Nanobody design against a cupin domain-containing protein from Bacillota

Target sequence: MVKRPEDMRKESIHELKGGRGTIELEHFFEEEDFCGKGRLYGISIIHPGDSIGMHRHEGEQEAYFILEGEAHYNDNGREVQLNPGDFTLCRDGESHAIANQGDTDLKYVAMIMYT

Starting nanobody (VHH) sequence: EVQLVESGGGLVQPGGSLRLSCAASGRTDSIFYMAWYRQAPGKGRELVAGIFDNGNTDYADSVKGRFTISRDNAKNTLYLQMNSLRPEDTAVYYCAAMLAVKAGRSYSDEKDNVYWGQGTLVTVSS

Structure prediction before any mutation:
Amino acid sequence: MVKRPEDMRKESIHELKGGRGTIELEHFFEEEDFCGKGRLYGISIIHPGDSIGMHRHEGEQEAYFILEGEAHYNDNGREVQLNPGDFTLCRDGESHAIANQGDTDLKYVAMIMYT
Amino acid sequence: EVQLVESGGGLVQPGGSLRLSCAASGRTDSIFYMAWYRQAPGKGRELVAGIFDNGNTDYADSVKGRFTISRDNAKNTLYLQMNSLRPEDTAVYYCAAMLAVKAGRSYSDEKDNVYWGQGTLVTVSS
Repeated sequence: MVKRPEDMRKESIHELKGGRGTIELEHFFEEEDFCGKGRLYGISIIHPGDSIGMHRHEGEQEAYFILEGEAHYNDNGREVQLNPGDFTLCRDGESHAIANQGDTDLKYVAMIMYT
Repeated sequence: EVQLVESGGGLVQPGGSLRLSCAASGRTDSIFYMAWYRQAPGKGRELVAGIFDNGNTDYADSVKGRFTISRDNAKNTLYLQMNSLRPEDTAVYYCAAMLAVKAGRSYSDEKDNVYWGQGTLVTVSS
């Protein structure tokens, strides 16, 4: 299967996990493509000033890979700046949040796999 | 369901102090993170401070060193001690409680695991 950017399913989520603004998702996988082993694989876009609120994963883990922009990332209560090429893993039982405090779009690959 | 009731807001002069309280009731054993948010007139809601179930805290830069978040687990009550108050701290302060995200549920489920109080007004003015 080859999927072009224009063929990816787009989804907008308002105030995700109590965050600010609207998060844009571009899904690589549909439900069947996960083979029961995950629920998210795609690109997340966070506009300037917007965010995803603090959340904890249970029975799953979430990885980010930063493509463009800068992220203000909260790793289990520890704040850290992320730049393009940086990778994060929020493990089962851990918590994280991500915000765009810059002037350009933040884009990253997001993946949730079941544990 | 989680219900949150804030109290302790009021009018205070610059340099003064206030202590906000948030009483949580209902299914409180699933809460992993509680926080104070605030919304000034004409602005979006912003994080002020948060506290994890393990006691770790985070603070907005604008309040660091002046505000202290704490939680009494026995009473299921969240507190915000606000010292050295400034006019720019004027806002409606909201308590929030977050529950964990469970595997096998839609990530885009619009019913977030976030619960909000009704807010308490803090006015800092001479």

The starting nanobody meets the cupin protein through its three binding loops. CDR1 and CDR2 gather around target Met54, while CDR3 runs along target Arg56 to Glu58, touches target Lys17 and reaches a largely hydrophobic patch near target Ile13 and Leu40. Residues are numbered sequentially along each chain, not by an antibody scheme.

All structures and effects on binding described here are computed predictions, not laboratory measurements. Each mutant carries one or more swaps in the nanobody and is compared with the template, the best design up to that point.

1. What happens when Asp58Asn in CDR2 is combined with Gly104Leu, Ser106Ala and Asp112Glu in CDR3? Result: Predicted affinity is about the same, and the starting design remains the template. Binder position 58 gives up its hydrogen bond to target Asn74, and a backbone hydrogen bond to target Arg39 passes from binder Arg105 to Leu104. The three swapped CDR3 residues have little or no contact to begin with, which may explain the tolerance.

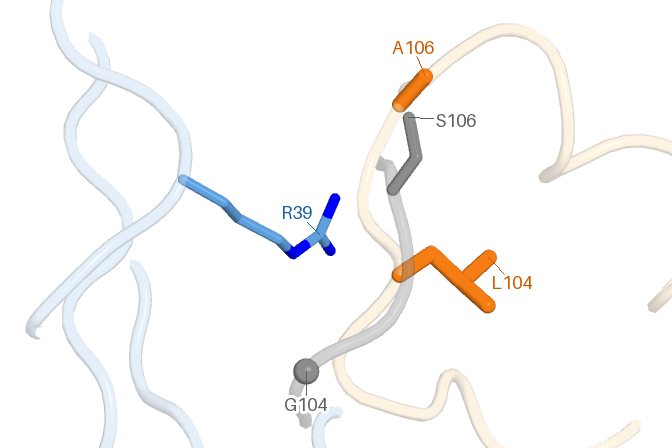
Gly104Leu and Ser106Ala near target Arg39, with the old binder laid onto the new pose, old side chains in gray, new ones in orange and target residues in blue. Here and below, any dashes link polar atoms that lie close in one sampled model; the description keeps to bonds found in a majority of the models.

2. How does the nanobody fare with Phe52Glu in CDR2 plus Met98Trp and Ser108His in CDR3? Result: Predicted affinity is much lower. In the template, Phe52 lies against target Met54, Asn76, Gly77 and Ser95, and binder Ser108 hydrogen-bonds to target Glu11. The mutant cannot be placed reliably, so its contacts are unknown. Putting a charge where an aromatic ring packs is plausibly costly, but any of the swaps could be responsible.

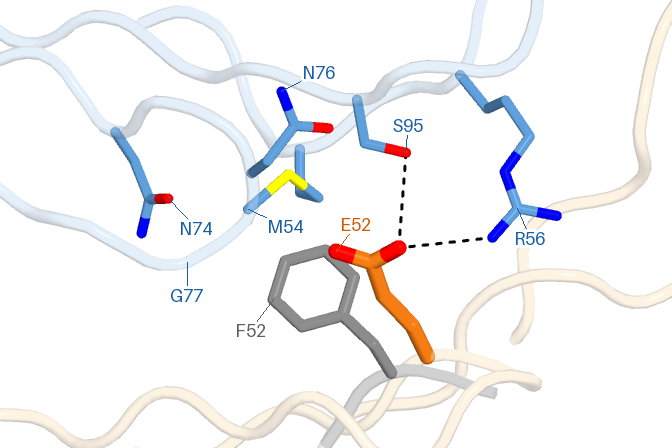
Phe52Glu with target Met54, Asn76, Gly77 and Ser95.

3. What follows from Asp58Trp in CDR2 together with Lys102Asn and Ser108Tyr in CDR3? Result: This mutant also has much lower predicted affinity and no dependable pose. Large aromatics replace binder Asp58 and Ser108, small residues that hydrogen-bond to target Asn74 and Glu11 respectively, so crowding is one possible cause. Binder Lys102 only grazes the target in the template.

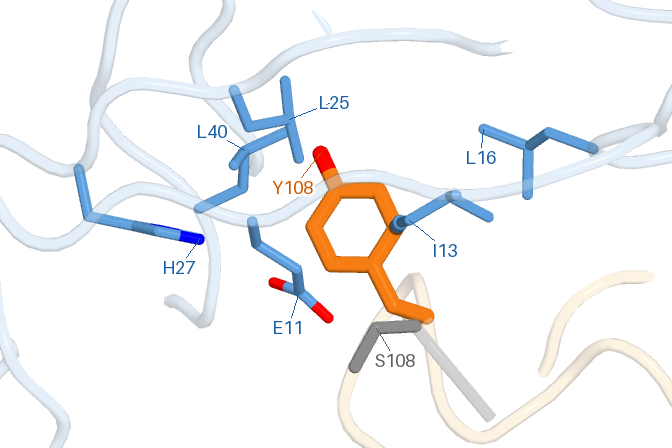
Ser108Tyr with target Glu11, Ile13, Leu25 and Leu40.

4. What does Val114Gln, near the end of CDR3, do alone? Result: Predicted affinity is lower. Binder Val114 rests against target Lys17, whereas the glutamine mutant's placement is uncertain. Lysine has a long hydrocarbon stem beneath its charge, which may suit a compact nonpolar neighbor better than a flexible amide.

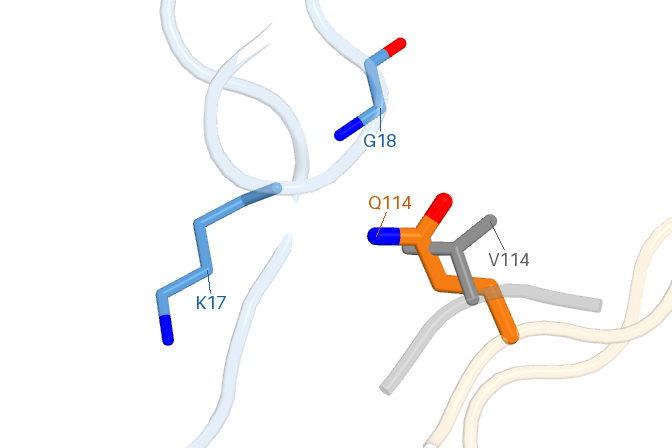
Val114Gln beside target Lys17 and Gly18.

5. What is the effect of Phe52Met in CDR2? Result: Predicted affinity is essentially unchanged, and the swap is not kept. Of the ring's packing partners, methionine retains only target Asn76, but binder Asn56 gains a hydrogen bond to that residue's backbone. The new bond may offset the lost packing.

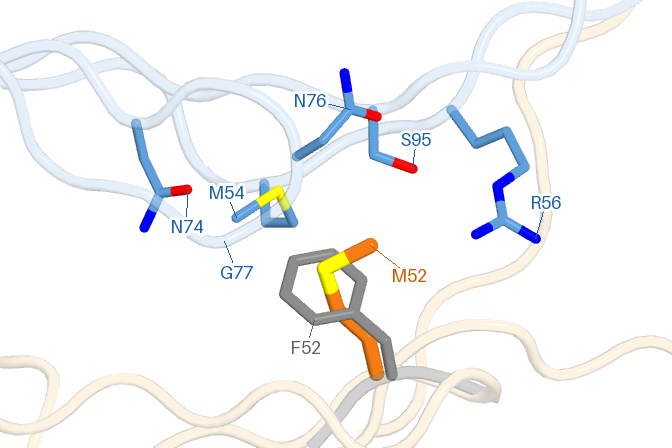
Phe52Met with target Met54, Asn76, Gly77 and Ser95.

6. How does a mutant with Phe32Glu in CDR1, Asp58Arg in CDR2 and Ala100Gln in CDR3 compare? Result: Its predicted affinity is far lower. The template's Phe32 covers target Met54, His55 and Arg56, its Asp58 bonds to target Asn74, and its Ala100 sits against target Arg56 and Glu58. All three loops change at once and no trustworthy pose emerges, so this mutant cannot single out a cause.

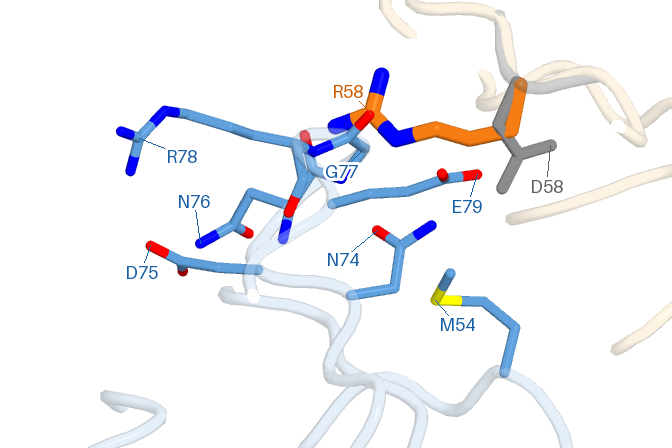
Asp58Arg near target Asn74, Asn76 and Glu79, with the mutant laid onto the earlier design's pose.

7. What comes of the CDR3 swaps Val101Tyr, Ala103His, Arg105Gln and Ser108Asn? Result: Predicted affinity is much lower. In the template, Val101 pairs backbone to backbone with target Arg56 and Glu58, and binder Ala103 does so with target Glu58. Bulky rings might obstruct that close approach, although the mutant has no reliable pose to show it, and the other two swaps also alter contacting residues.

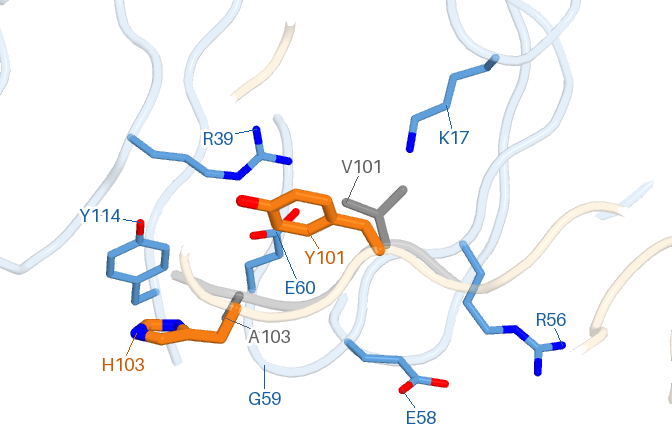
Val101Tyr and Ala103His with target Lys17, Arg56, Glu58 and Tyr114.

8. What does Phe32Glu in CDR1 do by itself? Result: The single swap gives much lower predicted affinity. It removes the ring that covers target Met54, His55 and Arg56, and the pose becomes uncertain. Although glutamate could in principle pair with the arginine, this spot appears to need nonpolar surface more than an opposite charge.

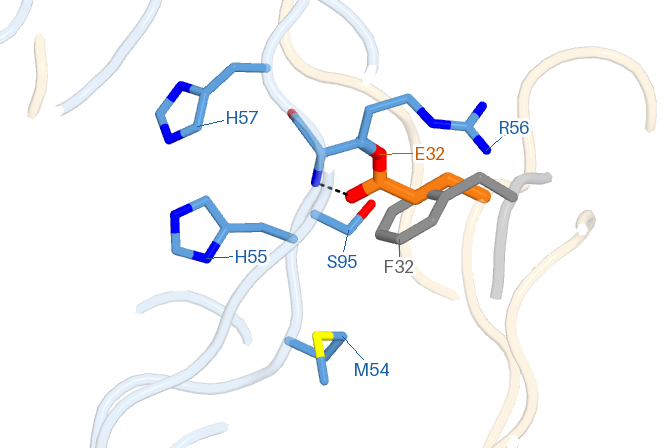
Phe32Glu with target Met54, His55 and Arg56.

9. How does Ala100Lys in CDR3 affect the design? Result: Predicted affinity is lower. The alanine fits against target Arg56 and Glu58, while the lysine mutant has no well-defined placement. A long, positive side chain may be too large here, or may be repelled by the arginine.

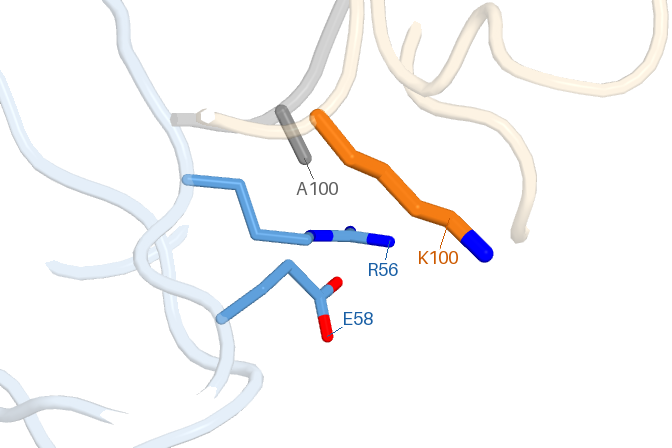
Ala100Lys beside target Arg56 and Glu58.

10. How does Ala100Pro, at the same position, affect it? Result: Predicted affinity is higher, and this mutant becomes the template. Proline touches target Arg56 and Glu58 just as alanine does, so the contacts alone do not explain the gain. Its ring restricts the backbone and may hold CDR3 in a shape suited to the target.

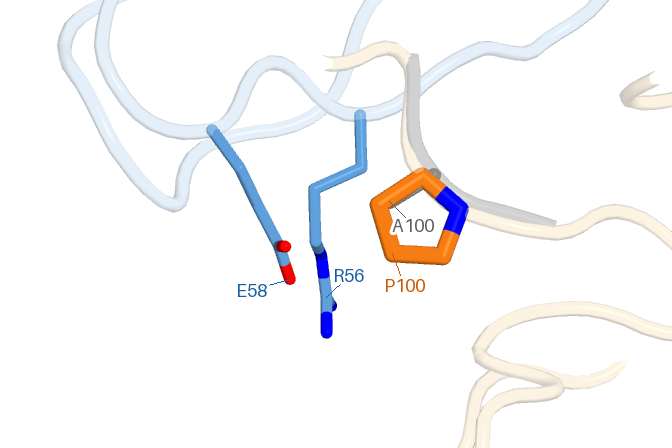
Ala100Pro beside target Arg56 and Glu58.

11. What happens with Phe32Met in CDR1, Asp58Ser in CDR2, and Val101Thr and Ser108Asn in CDR3? Result: Against the new template, predicted affinity is much lower, with no credible pose. The binder loses the aromatic ring beside target Met54 and gains a hydroxyl where its Val101 meets target Lys17 and His55. Hydrogen bonds to target Asn74 and Glu11 may also suffer, but these effects cannot be separated.

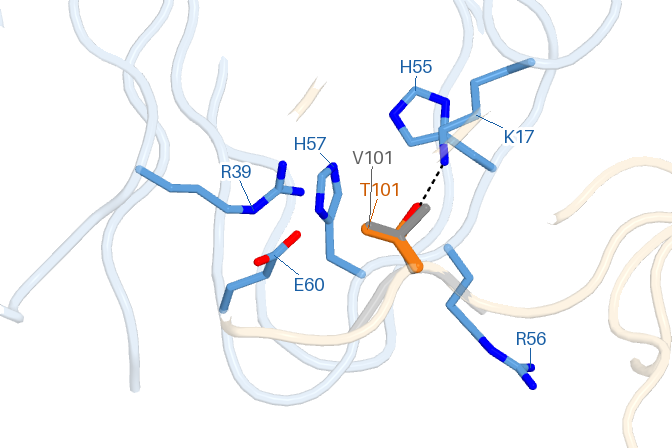
Val101Thr with target Lys17, His55 and Arg56.

12. What is the outcome of Asp58Asn in CDR2 with Met98Ile, Pro100Ala and Lys102Pro in CDR3? Result: Predicted affinity is far lower, and the mutant's position on the target is unresolved. Undoing the proline next to target Arg56 and Glu58 probably contributes. The template's Asp58 bonds to target Asn74, while its Met98 and Lys102 make only glancing contact; the share of each swap is unknown.

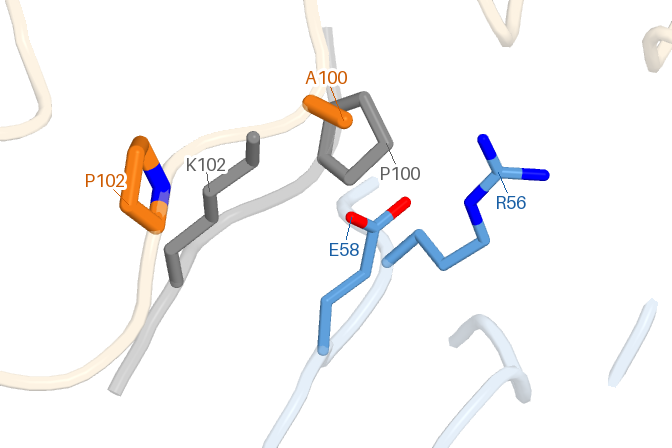
Pro100Ala and Lys102Pro beside target Arg56 and Glu58.

13. What is the outcome of Asn56Ile in CDR2 with Met98Phe, Val101Ile and Ala103Pro in CDR3? Result: Predicted affinity is higher, and all four swaps enter the template. Binder Phe98 packs against target Met54, which the old methionine only brushes, and binder Ile101 preserves the backbone pairing. Binder Pro103, lacking an amide hydrogen, loses a bond to target Glu58 but lies against target Gly59 and Tyr114. Binder Ile56 stays peripheral. Better packing and a stiffer loop are plausible reasons, though no swap is isolated.

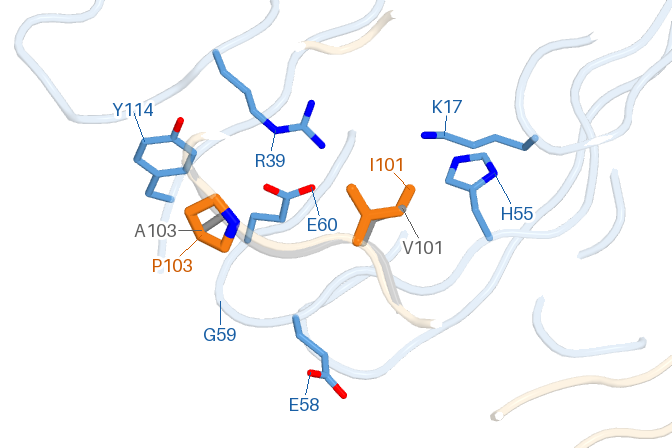
Val101Ile and Ala103Pro with target Lys17, His55, Glu58, Gly59 and Tyr114.

14. What if Ile56Asn, Ile101Val and Pro103Ala reverse three of those swaps, leaving Phe98? Result: The mutant has lower predicted affinity, so the template stands. Binder Ala103 recovers its backbone bond to target Glu58 and binder Val101 adds contact with target His57, while binder Lys102 stops packing against target Glu58. These mixed changes do not clearly explain the drop, but at least one of the three replaced residues appears to help.

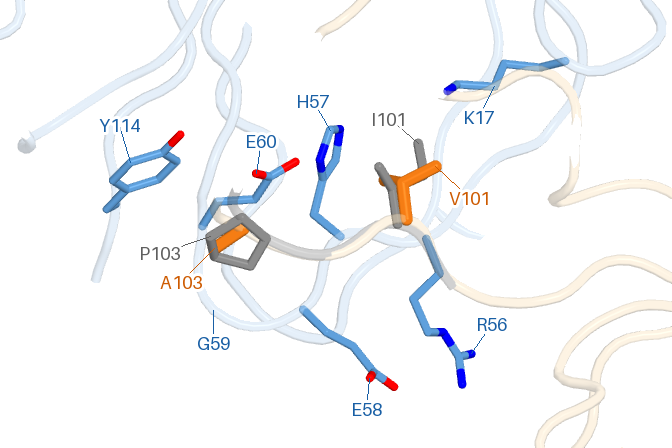
Ile101Val and Pro103Ala with target Lys17, His57, Glu58 and Tyr114.

15. How do Lys102Pro, Glu110Trp and Asn113Asp in CDR3 change things? Result: Predicted affinity is higher, making this the template. Binder Glu110 lies against target Lys17, but the tryptophan instead settles onto target Glu11, Ile13, Leu25 and Leu40 and hydrogen-bonds to that glutamate. An indole suits such a patch, offering a broad nonpolar face and an NH donor. Binder Asp113 turns a marginal contact with target Lys17 into a salt bridge. These gains seem to outweigh looser contact between binder position 102 and target Glu58, lost contacts with target Gly59 and Tyr114, and the approach of binder Arg105 to the like-charged target Lys17.

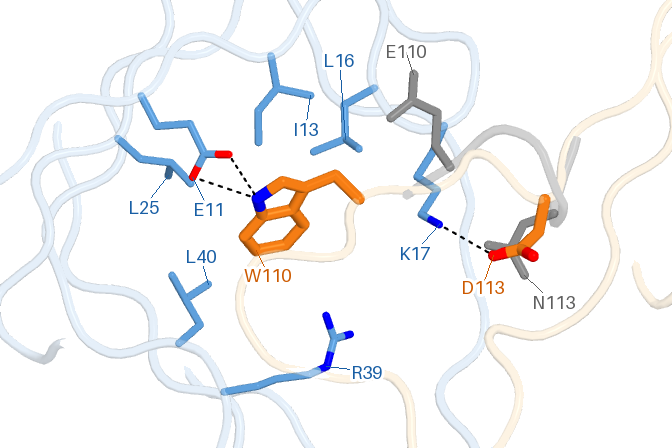
Glu110Trp and Asn113Asp with target Glu11, Ile13, Lys17, Leu25 and Leu40, the old binder laid onto the new pose.

16. What does Trp110Glu do when binder Pro102 and Asp113 stay in place? Result: Predicted affinity is much lower, and the template keeps its tryptophan. The glutamate finds no lasting partner on the target. Binder Tyr107 moves against target Ile13 and Leu16 without making up the loss. This single swap shows that the template's predicted affinity depends heavily on Trp110, probably because it covers the hydrophobic patch.

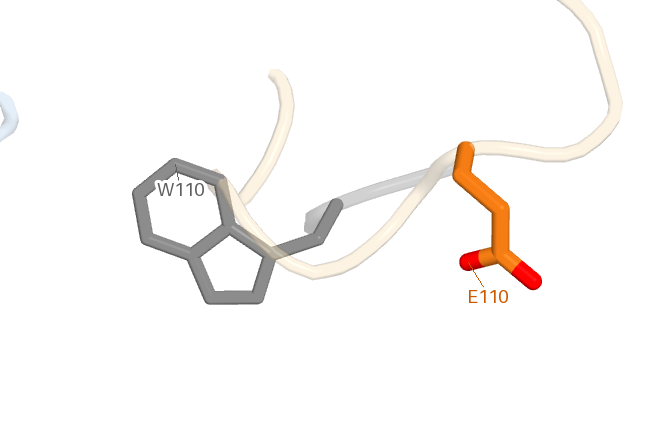
Trp110Glu with the old binder laid onto the new pose and no target residue close enough to be drawn.

The best design is mutant 15, whose predicted affinity is much higher than the starting nanobody's and whose interface is modelled with confidence. It carries Asn56Ile, Met98Phe, Ala100Pro, Val101Ile, Lys102Pro, Ala103Pro, Glu110Trp and Asn113Asp.

Final sequence: EVQLVESGGGLVQPGGSLRLSCAASGRTDSIFYMAWYRQAPGKGRELVAGIFDNGITDYADSVKGRFTISRDNAKNTLYLQMNSLRPEDTAVYYCAAFLPIPPGRSYSDWKDDVYWGQGTLVTVSS

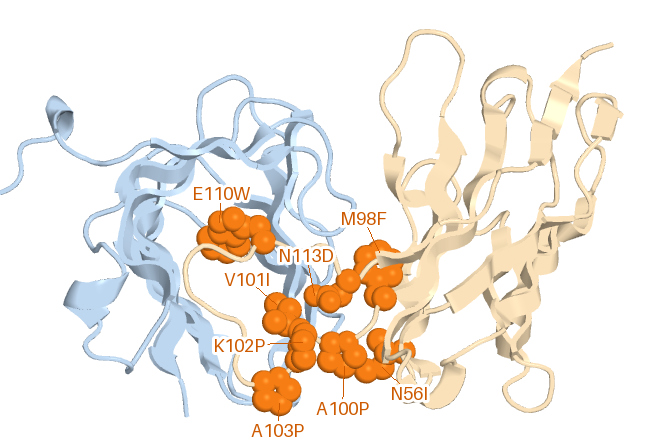
The whole final complex, with the target in pale blue, the binder in pale orange and side chains that differ from the start as orange spheres.

For this target, the predictions favor aromatic side chains on two patches: binder Phe32, Tyr33, Phe52 and Phe98 around target Met54, and binder Trp110 over target Ile13, Leu25 and Leu40. Single swaps support Phe32 and Trp110 most directly, while binder position 52 also accepts methionine. Along target Arg56 to Glu58, they favor proline at binder position 100, followed by an aliphatic residue that keeps the backbone pairing. Target Lys17 is met by an acidic side chain at binder position 113 and a small nonpolar one at 114. In the final model, binder Tyr107 also packs and hydrogen-bonds around target Glu30, and binder Asp53 and Arg45 form salt bridges with target Arg56 and Glu15 respectively.

The predictions argue against glutamate at binder positions 32 and 110, lysine at 100 and glutamine at 114. Glutamate at 52 and aromatic rings at 58, 101, 103 or 108 also deserve caution, though they appear only alongside other swaps.